A minibinder for an Acidobacteriota phosphotyrosine phosphatase domain

The binder covered a surface made mostly of loops, with exposed backbone, hydrophobic side chains and a few helical residues alongside. The target was a phosphotyrosine protein phosphatase I domain-containing protein from Acidobacteriota, and the binder had 74 residues. Every structure and outcome here came from prediction, with nothing measured in an assay.

Target: MRRKAPKKTKVLFVCIGNSCRSPMAEALARHLAADVIEASSAGTAALGMIAKLTAAALAERGVRIDGQYSKQLQAQDCAAADLIINMTGMPGKTLFDADQMKVEDWDVEDPYGSDLEVYQRIRDDIEERVGKLAKRLRQNHPAPREAE

Starting binder: MKFDEIDLDFAESFLREVEEIIKNKNSFGFKITIKIQKKFLRRFLKALKKSSDPEAKRLYREYRRALRRIKRLQ

The predicted pose of the binder on its target:
């Protein structure tokens, strides 16, 4: 039995490697939207490490990834999520049972083989999307934090 | 880093993830995962082949072994 203050939306961010896009989204959501999002992330083919440039790009915003690691997507992750954010480049309905799971597709650039400038662009793209998601979730399930 | 160079720690971690998936054929999304891993293995293999680093040469052999194991699963 779970006893918590405000209820949060459990959001699972998914990319291929869980080394850039989805770990960024997890970290940014935790930093910007902890009031409404309980964030986690996984990869459809995890690379086993979060990329150094991922951490570097987030550090520029004062965002930490302590405790995060690259992990393979499992069935229990999907079952536990209220919302899946799919950044794999494959349509969410190909990867997930859209009739039983709430899935949104985010068309976020793949950083593979790129330099820091690309990681910074991806970070900014994801930050904007997380902000919009948080705003939508606050409107649908108003949090006491933003009562005024 | 240059476009064709590979982070050897990254390549090592990925190999370990591949090996874990191969050992657990009942994992969620196994067929999709192994298909994607095969593509990454081939891409990393090309980068490893270009390197003269002894660790890259070791990983090259391990990557070839992993690809052979995946072929036998298909």
């Amino acid at each position: 039995m779970r006893r918590k203050a405000p209820k949060k939306t459990k959001v699972l961010f998914v990319c291929i490697g869980n080394s850039c896009r989805s770990p960024m989204a997890e970290a940014l959501a935790r930093h910007l939207a902890a009031d409404v999002i309980e964030a986690s992330s996984a990869g459809t083919a995890a690379l086993g490490m979060i990329a150094k440039l991922t951490a570097a790009a987030l550090a520029e915003r004062g965002v930490r990834i302590d405790g995060q690691y690259s992990k393979q997507l499992q069935a229990q992750d999907c079952a536990a999520a209220d919302l899946i954010i799919n950044m794999t480049g494959m349509p969410g309905k190909t990867l997930f049972d859209a009739d039983q799971m709430k899935v949104e597709d985010w068309d976020v650039e793949d950083p593979y083989g790129s330099d820091l400038e690309v990681y910074q662009r991806i970070r900014d793209d994801i930050e904007e999307r997380v902000g919009k998601l948080a705003k939508r979730l606050r409107q649908n399930h108003p949090a006491p934090r933003e009562a005024e | 880093m240059k476009f064709d160079e590979i982070d050897l720690d990254f390549a090592e971690s990925f190999l370990r993830e591949v090996e874990e998936i191969i050992k657990n054929k009942n994992s969620f999304g196994f067929k999709i995962t192994i298909k994607i891993q095969k593509k990454f293995l081939r891409r990393f293999l090309k980068a490893l082949k270009k390197s003269s680093d002894p660790e890259a040469k070791r990983l090259y052999r391990e990557y070839r072994r992993a690809l052979r194991r995946i072929k036998r699963l298909q």

Each variant was compared with the template, the best design up to that point. All changes were in the binder, and the partners they touched belong to the target.

The first variant combined G to N at position 29, I to G at 36 and F to Y at 40. The loop glycine had no steady partner, while in helix 2 the isoleucine lay against A45 and the phenylalanine against I16 and L47. Computed binding went up sharply, and this became the template. Y40 kept those partners and hydrogen-bonded to the backbone of target G17, and binder F28 gained a backbone bond to L73. The new hydroxyl plausibly helped, though no change was isolated.

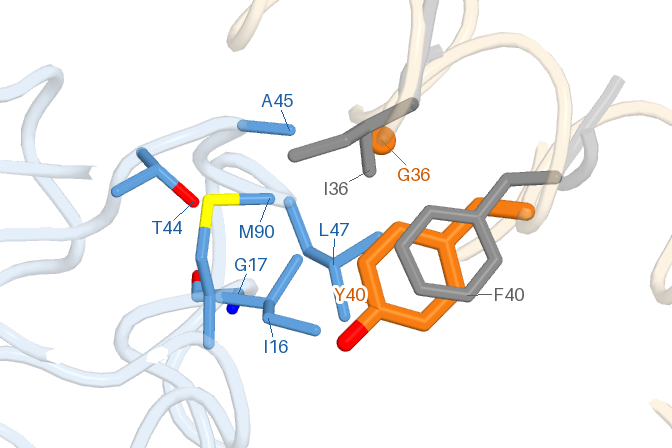
F to Y at 40 and I to G at 36 near target I16, G17, A45 and L47, with old side chains gray, new ones orange and target residues blue. Throughout, dashed lines are the polar contacts of just the one model drawn; some don't hold up in repeat predictions, and the text doesn't count them.

Next came E to N at position 17, which had rested on G48, and S to A at 27, which had grazed Q72 through Q74. The predicted effect was negative. N17 bonded to the backbone of A46, but binder D7 lost its salt bridge to K52 and binder F28 left L95, perhaps outweighing the new bond.

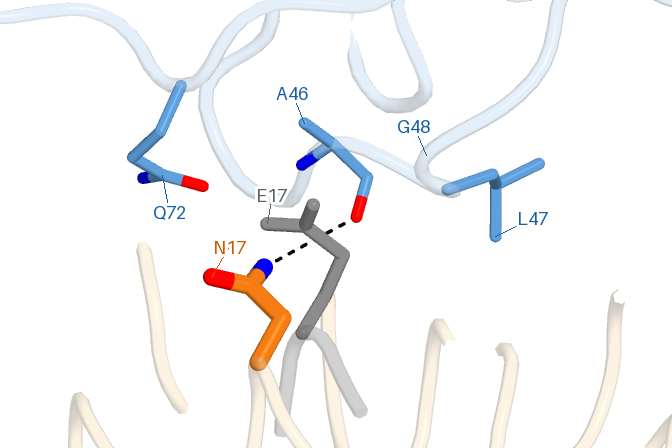
E to N at 17 beside target A46, L47 and G48.

D to N at position 7 removed the charge paired with K52, and G to S at 36 added a side chain close to A45. The variant was predicted to bind far worse, with no reliable placement on the target. Either lost charge or crowding could have been responsible.

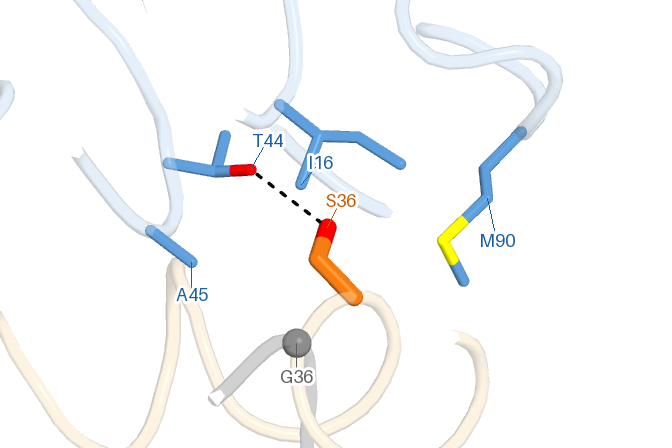
G to S at 36 near target T44 and A45.

T to H at position 33 was paired with G to V at 36, again beside A45. The threonine had hydrogen-bonded to Q72 and the backbone of T44. A large predicted loss followed, and the pose became uncertain. A bulky histidine may not reproduce those short-range bonds, and valine may have added crowding.

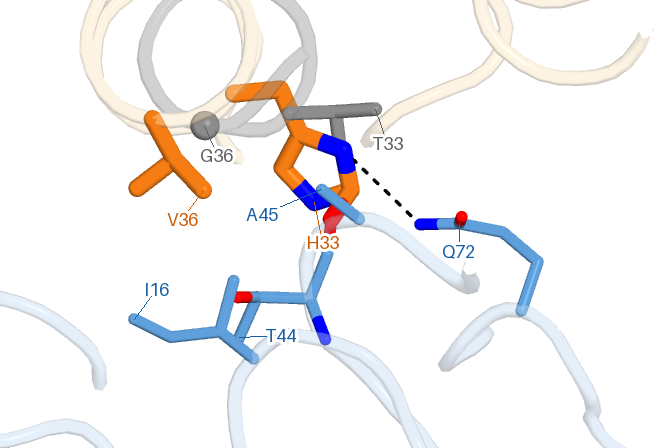
T to H at 33 and G to V at 36 near target T44, A45 and Q72.

Another variant made F to P at position 28 and I to V at 32. The phenylalanine had nestled among L73, Q74, A75, C78, L95 and F96, and the isoleucine against T44, M90 and L95. Computed binding fell steeply, leaving no trustworthy pose. Proline lacks both the aromatic ring and a backbone NH, making it the likelier cause.

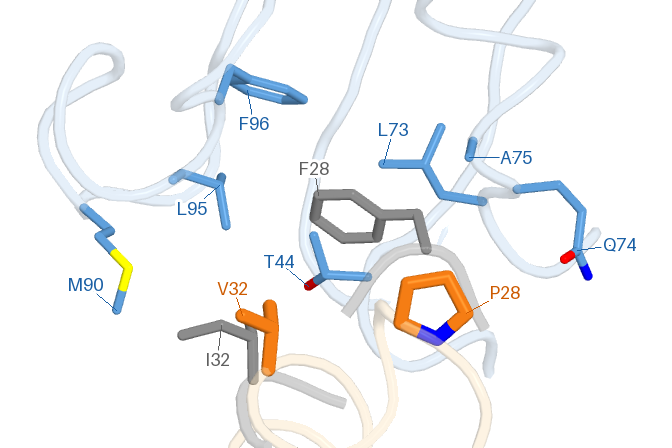
F to P at 28 and I to V at 32, laid onto the template's pose near target L73, M90, L95 and F96.

F to I at position 10 altered a helix 1 residue touching L47, M49 and A51, while Q to M at 37 altered one that only brushed A45. This brought a predicted gain, and both were carried forward. I10 kept the same partners, M37 settled against A45, and binder Y40 bonded to D110. Methionine probably suited the alanine's methyl group better than a polar amide had.

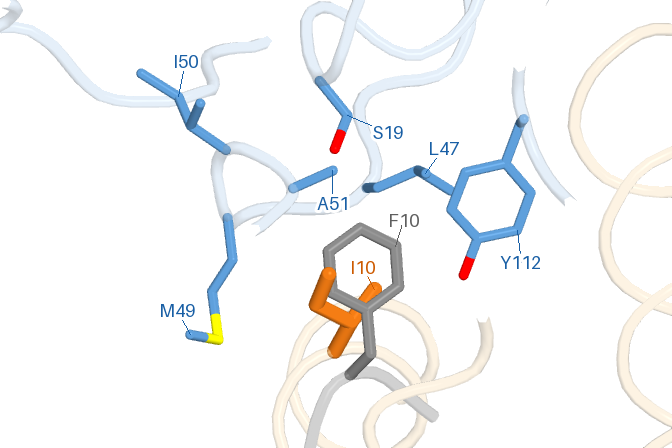
F to I at 10 beside target L47, M49 and A51.

Then came K to E at position 2, K to R at 39 and R to E at 43. The lysines had made only glancing contacts, but the arginine had a salt bridge to D110 and a bond to the backbone of Y112. Computed binding was essentially unchanged, so the template stayed. E43 had no steady partner and binder Y40 lost its bond to D110. These polar links seemed dispensable, unless R39, just reaching D110, compensated.

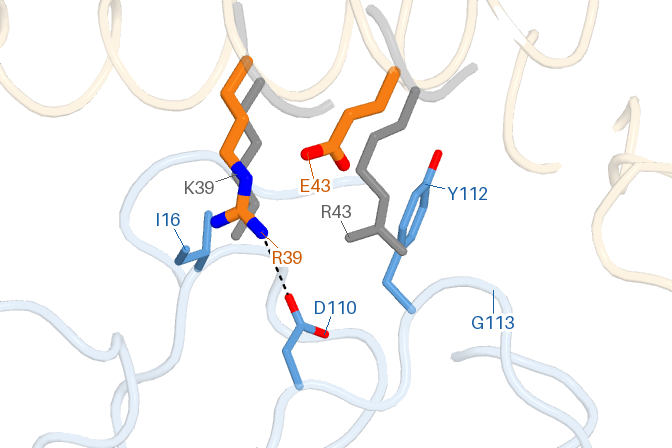
R to E at 43 and K to R at 39 near target D110 and Y112.

S to Q at position 27, against Q72, came with F to I at 44, against L47 and Y112. The predicted effect was neutral, and neither was kept. I44 held only Y112, but binder I10 also reached that tyrosine, so nearby packing may have made up the difference.

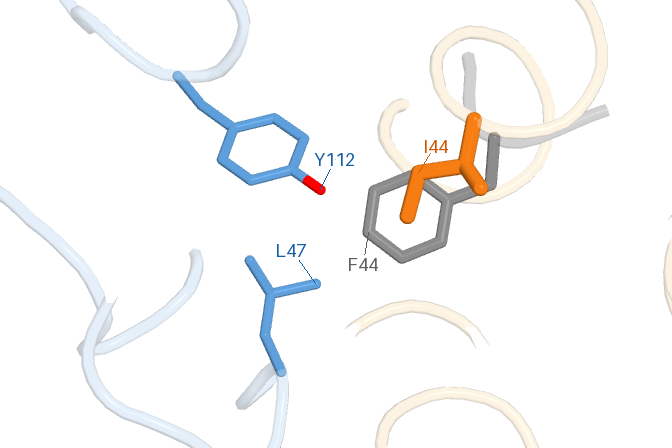
F to I at 44 beside target L47 and Y112.

F to L at position 14, N to R at 26 and F to L at 28 were tried together. F14 had lain on L47 with a backbone bond to it, N26 had skimmed Q72 and Q74, and F28 had occupied the L73, L95 and F96 patch. The variant was predicted to bind much more weakly and could not be placed reliably. Losing both rings probably removed too much packing.

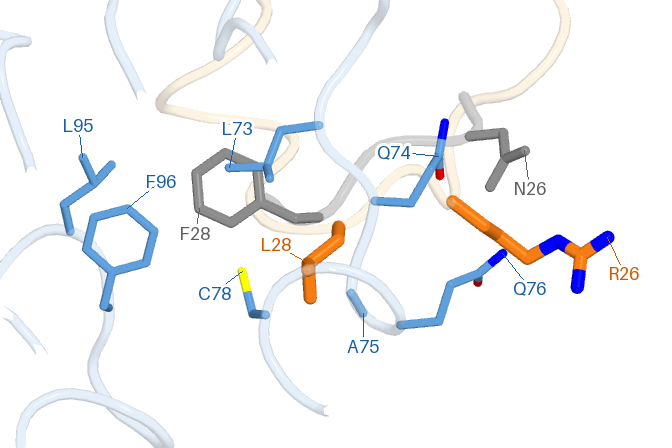
F to L at 28 and N to R at 26, laid onto the template's pose near target L73, Q74, L95 and F96.

I to P at position 21, which had touched Q72, accompanied F to I at 28 in that same patch. Computed binding went down. I28 still reached much of the patch but lacked the backbone bond to L73, and P21 had no steady partner. The proline may also have distorted helix 1.

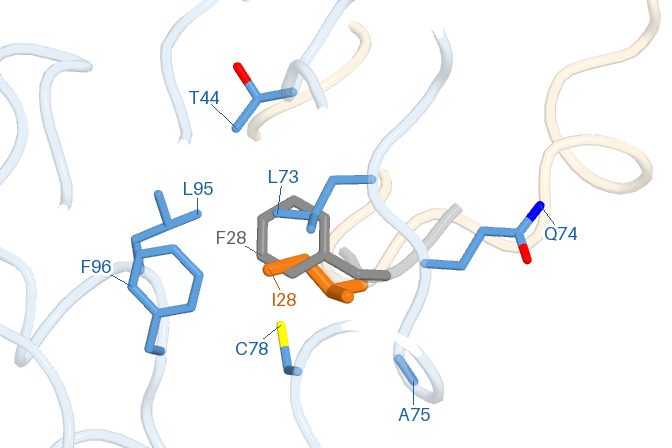
F to I at 28 among target L73, Q74, C78, L95 and F96.

D to Y at position 7 replaced the partner of K52, and S to Q at 13 replaced a serine bonded to the backbone of L47 and G48. The predicted effect was strongly negative, with no dependable pose. Glutamine may be too long for so close an approach, though the lost charge could also have mattered.

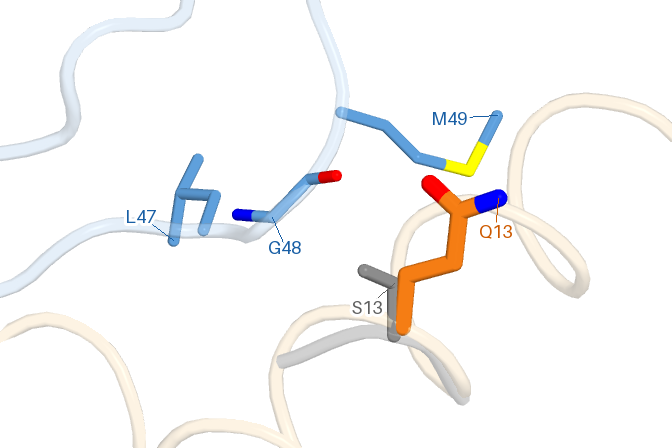
S to Q at 13, laid onto the template's pose beside target L47, G48 and M49.

M to Q at position 1, barely in contact with G113, was combined with F to V at 28, the ring among L73, L95 and F96. This variant was predicted to bind worse. V28 retained L73, Q74 and C78 but no longer reached L95 or F96, suggesting that valine was too short to span the patch.

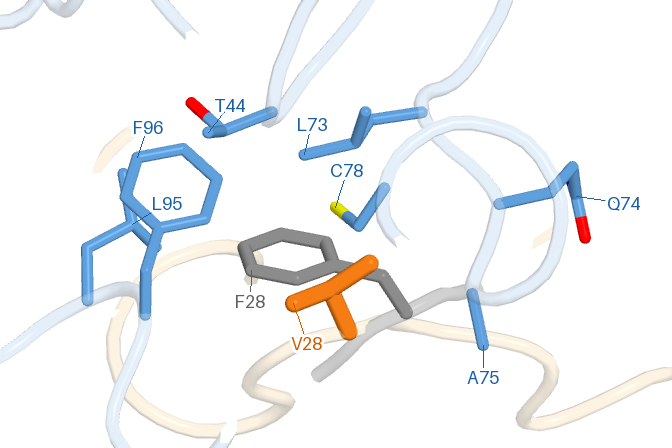
F to V at 28 near target L73, C78, L95 and F96.

I to V at position 10 and E to D at 17 shortened side chains lying on L47, M49 and A51, and on G48, respectively. The predicted loss was large, and no credible pose remained. Both may have needed their length to meet this loop.

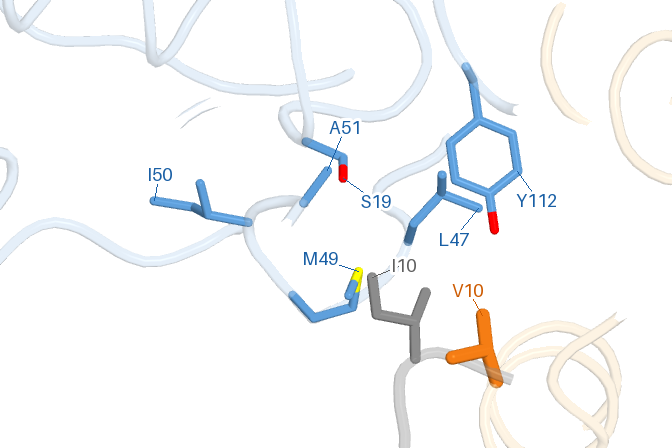
I to V at 10 beside target L47, M49 and A51.

A further variant made K to A at position 35, Y to F at 40 and R to K at 43. K35 had grazed M90, while Y40 and R43 had both engaged D110. Computed binding dropped. F40 kept its packing but had no hydroxyl to offer, and K43 only brushed Y112. The D110 links had been lost earlier without cost, so the contacts did not fully explain this.

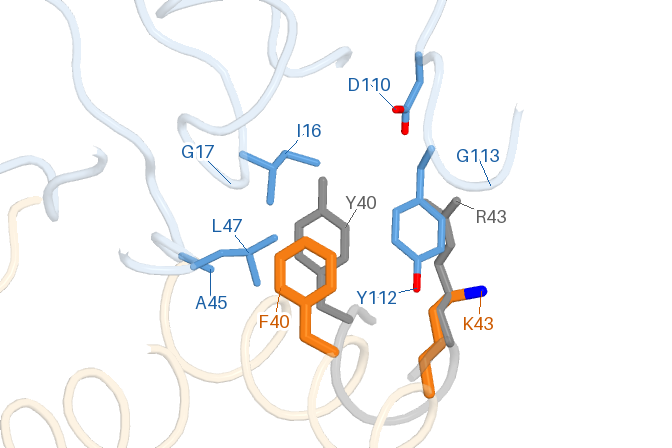
Y to F at 40 and R to K at 43 near target I16, D110 and Y112.

I to Y at position 6, which had scarcely touched Y112, came with I to A at 32, which had contacted T44, M90 and L95. The variant was predicted to bind more tightly and became the template. Y6 lay across M49, A51 and K52 and bonded to the backbone of I50. A32 kept only M90, but binder N29 engaged L95 and binder D4 paired with K52. The tyrosine's broader contact seems the likelier contributor.

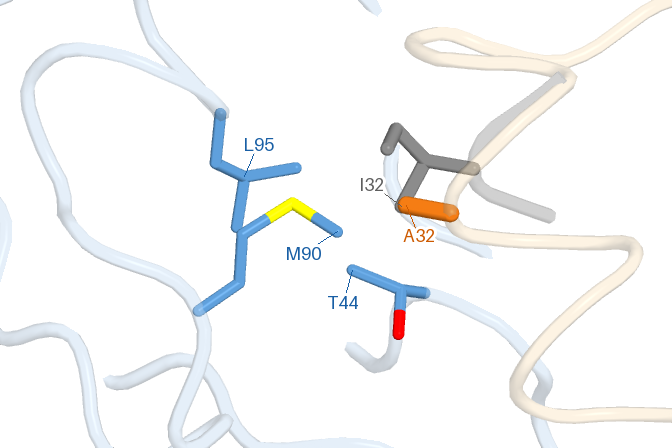
I to A at 32 near target T44, M90 and L95.

D to E at position 7, N to E at 26 and Y to Q at 40 followed. D7 now bonded to Y112, N26 grazed Q74, and Y40 covered I16, G17, L47 and Y112 while bonding to D110. Computed binding went down markedly. E7 kept its bond, but Q40 touched only I16 and binder T33 lost its hydrogen bonds. The missing ring was probably the main cost.

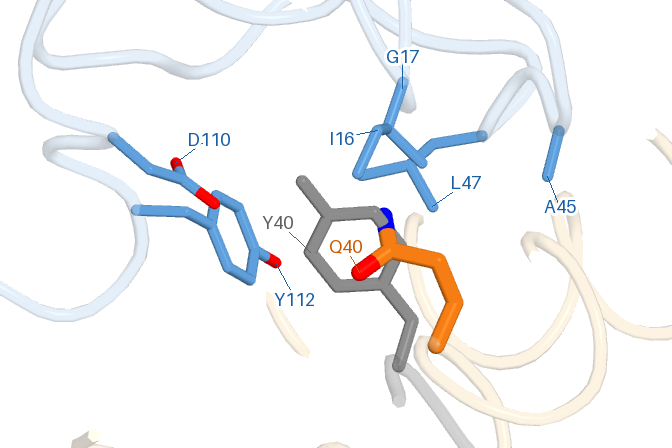
Y to Q at 40 near target I16, G17, L47, D110 and Y112.

The best design carried Y6, I10, N29, A32, G36, M37 and Y40, and was predicted to bind far better than the start, with a confidently modelled interface.

Final binder: MKFDEYDLDIAESFLREVEEIIKNKNSFNFKATIKGMKKYLRRFLKALKKSSDPEAKRLYREYRRALRRIKRLQ

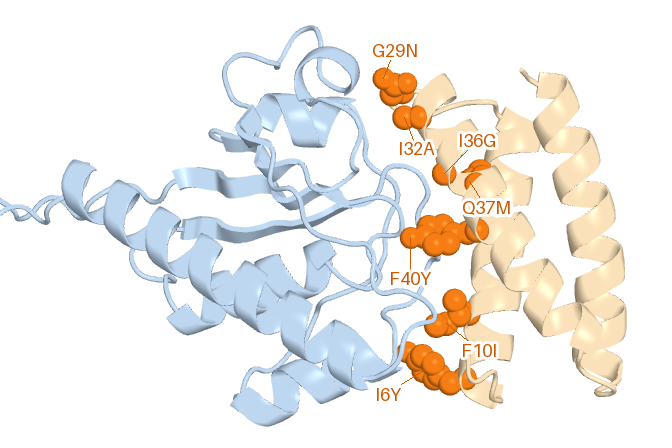
The final complex, target pale blue and binder pale orange, with side chains that differ from the start as orange spheres.

For this target, the predictions favor phenylalanine at binder position 28, against target L73 and F96, and tyrosine at 40, over I16, G17 and L47. Along the target's L47 to K52 stretch they favor tyrosine at 6, isoleucine at 10, a small hydrogen-bonding serine at 13, phenylalanine at 14 and glutamate at 17. Near T44 and A45, they favor threonine at 33 and glycine at 36. Binder positions 43 and 44 looked more tolerant. Since changes always came in groups, each preference is an inference, but the predictions argue against removing the rings at 28 and 40, enlarging 13, 33 or 36, shortening 17, or replacing the aspartate at 7.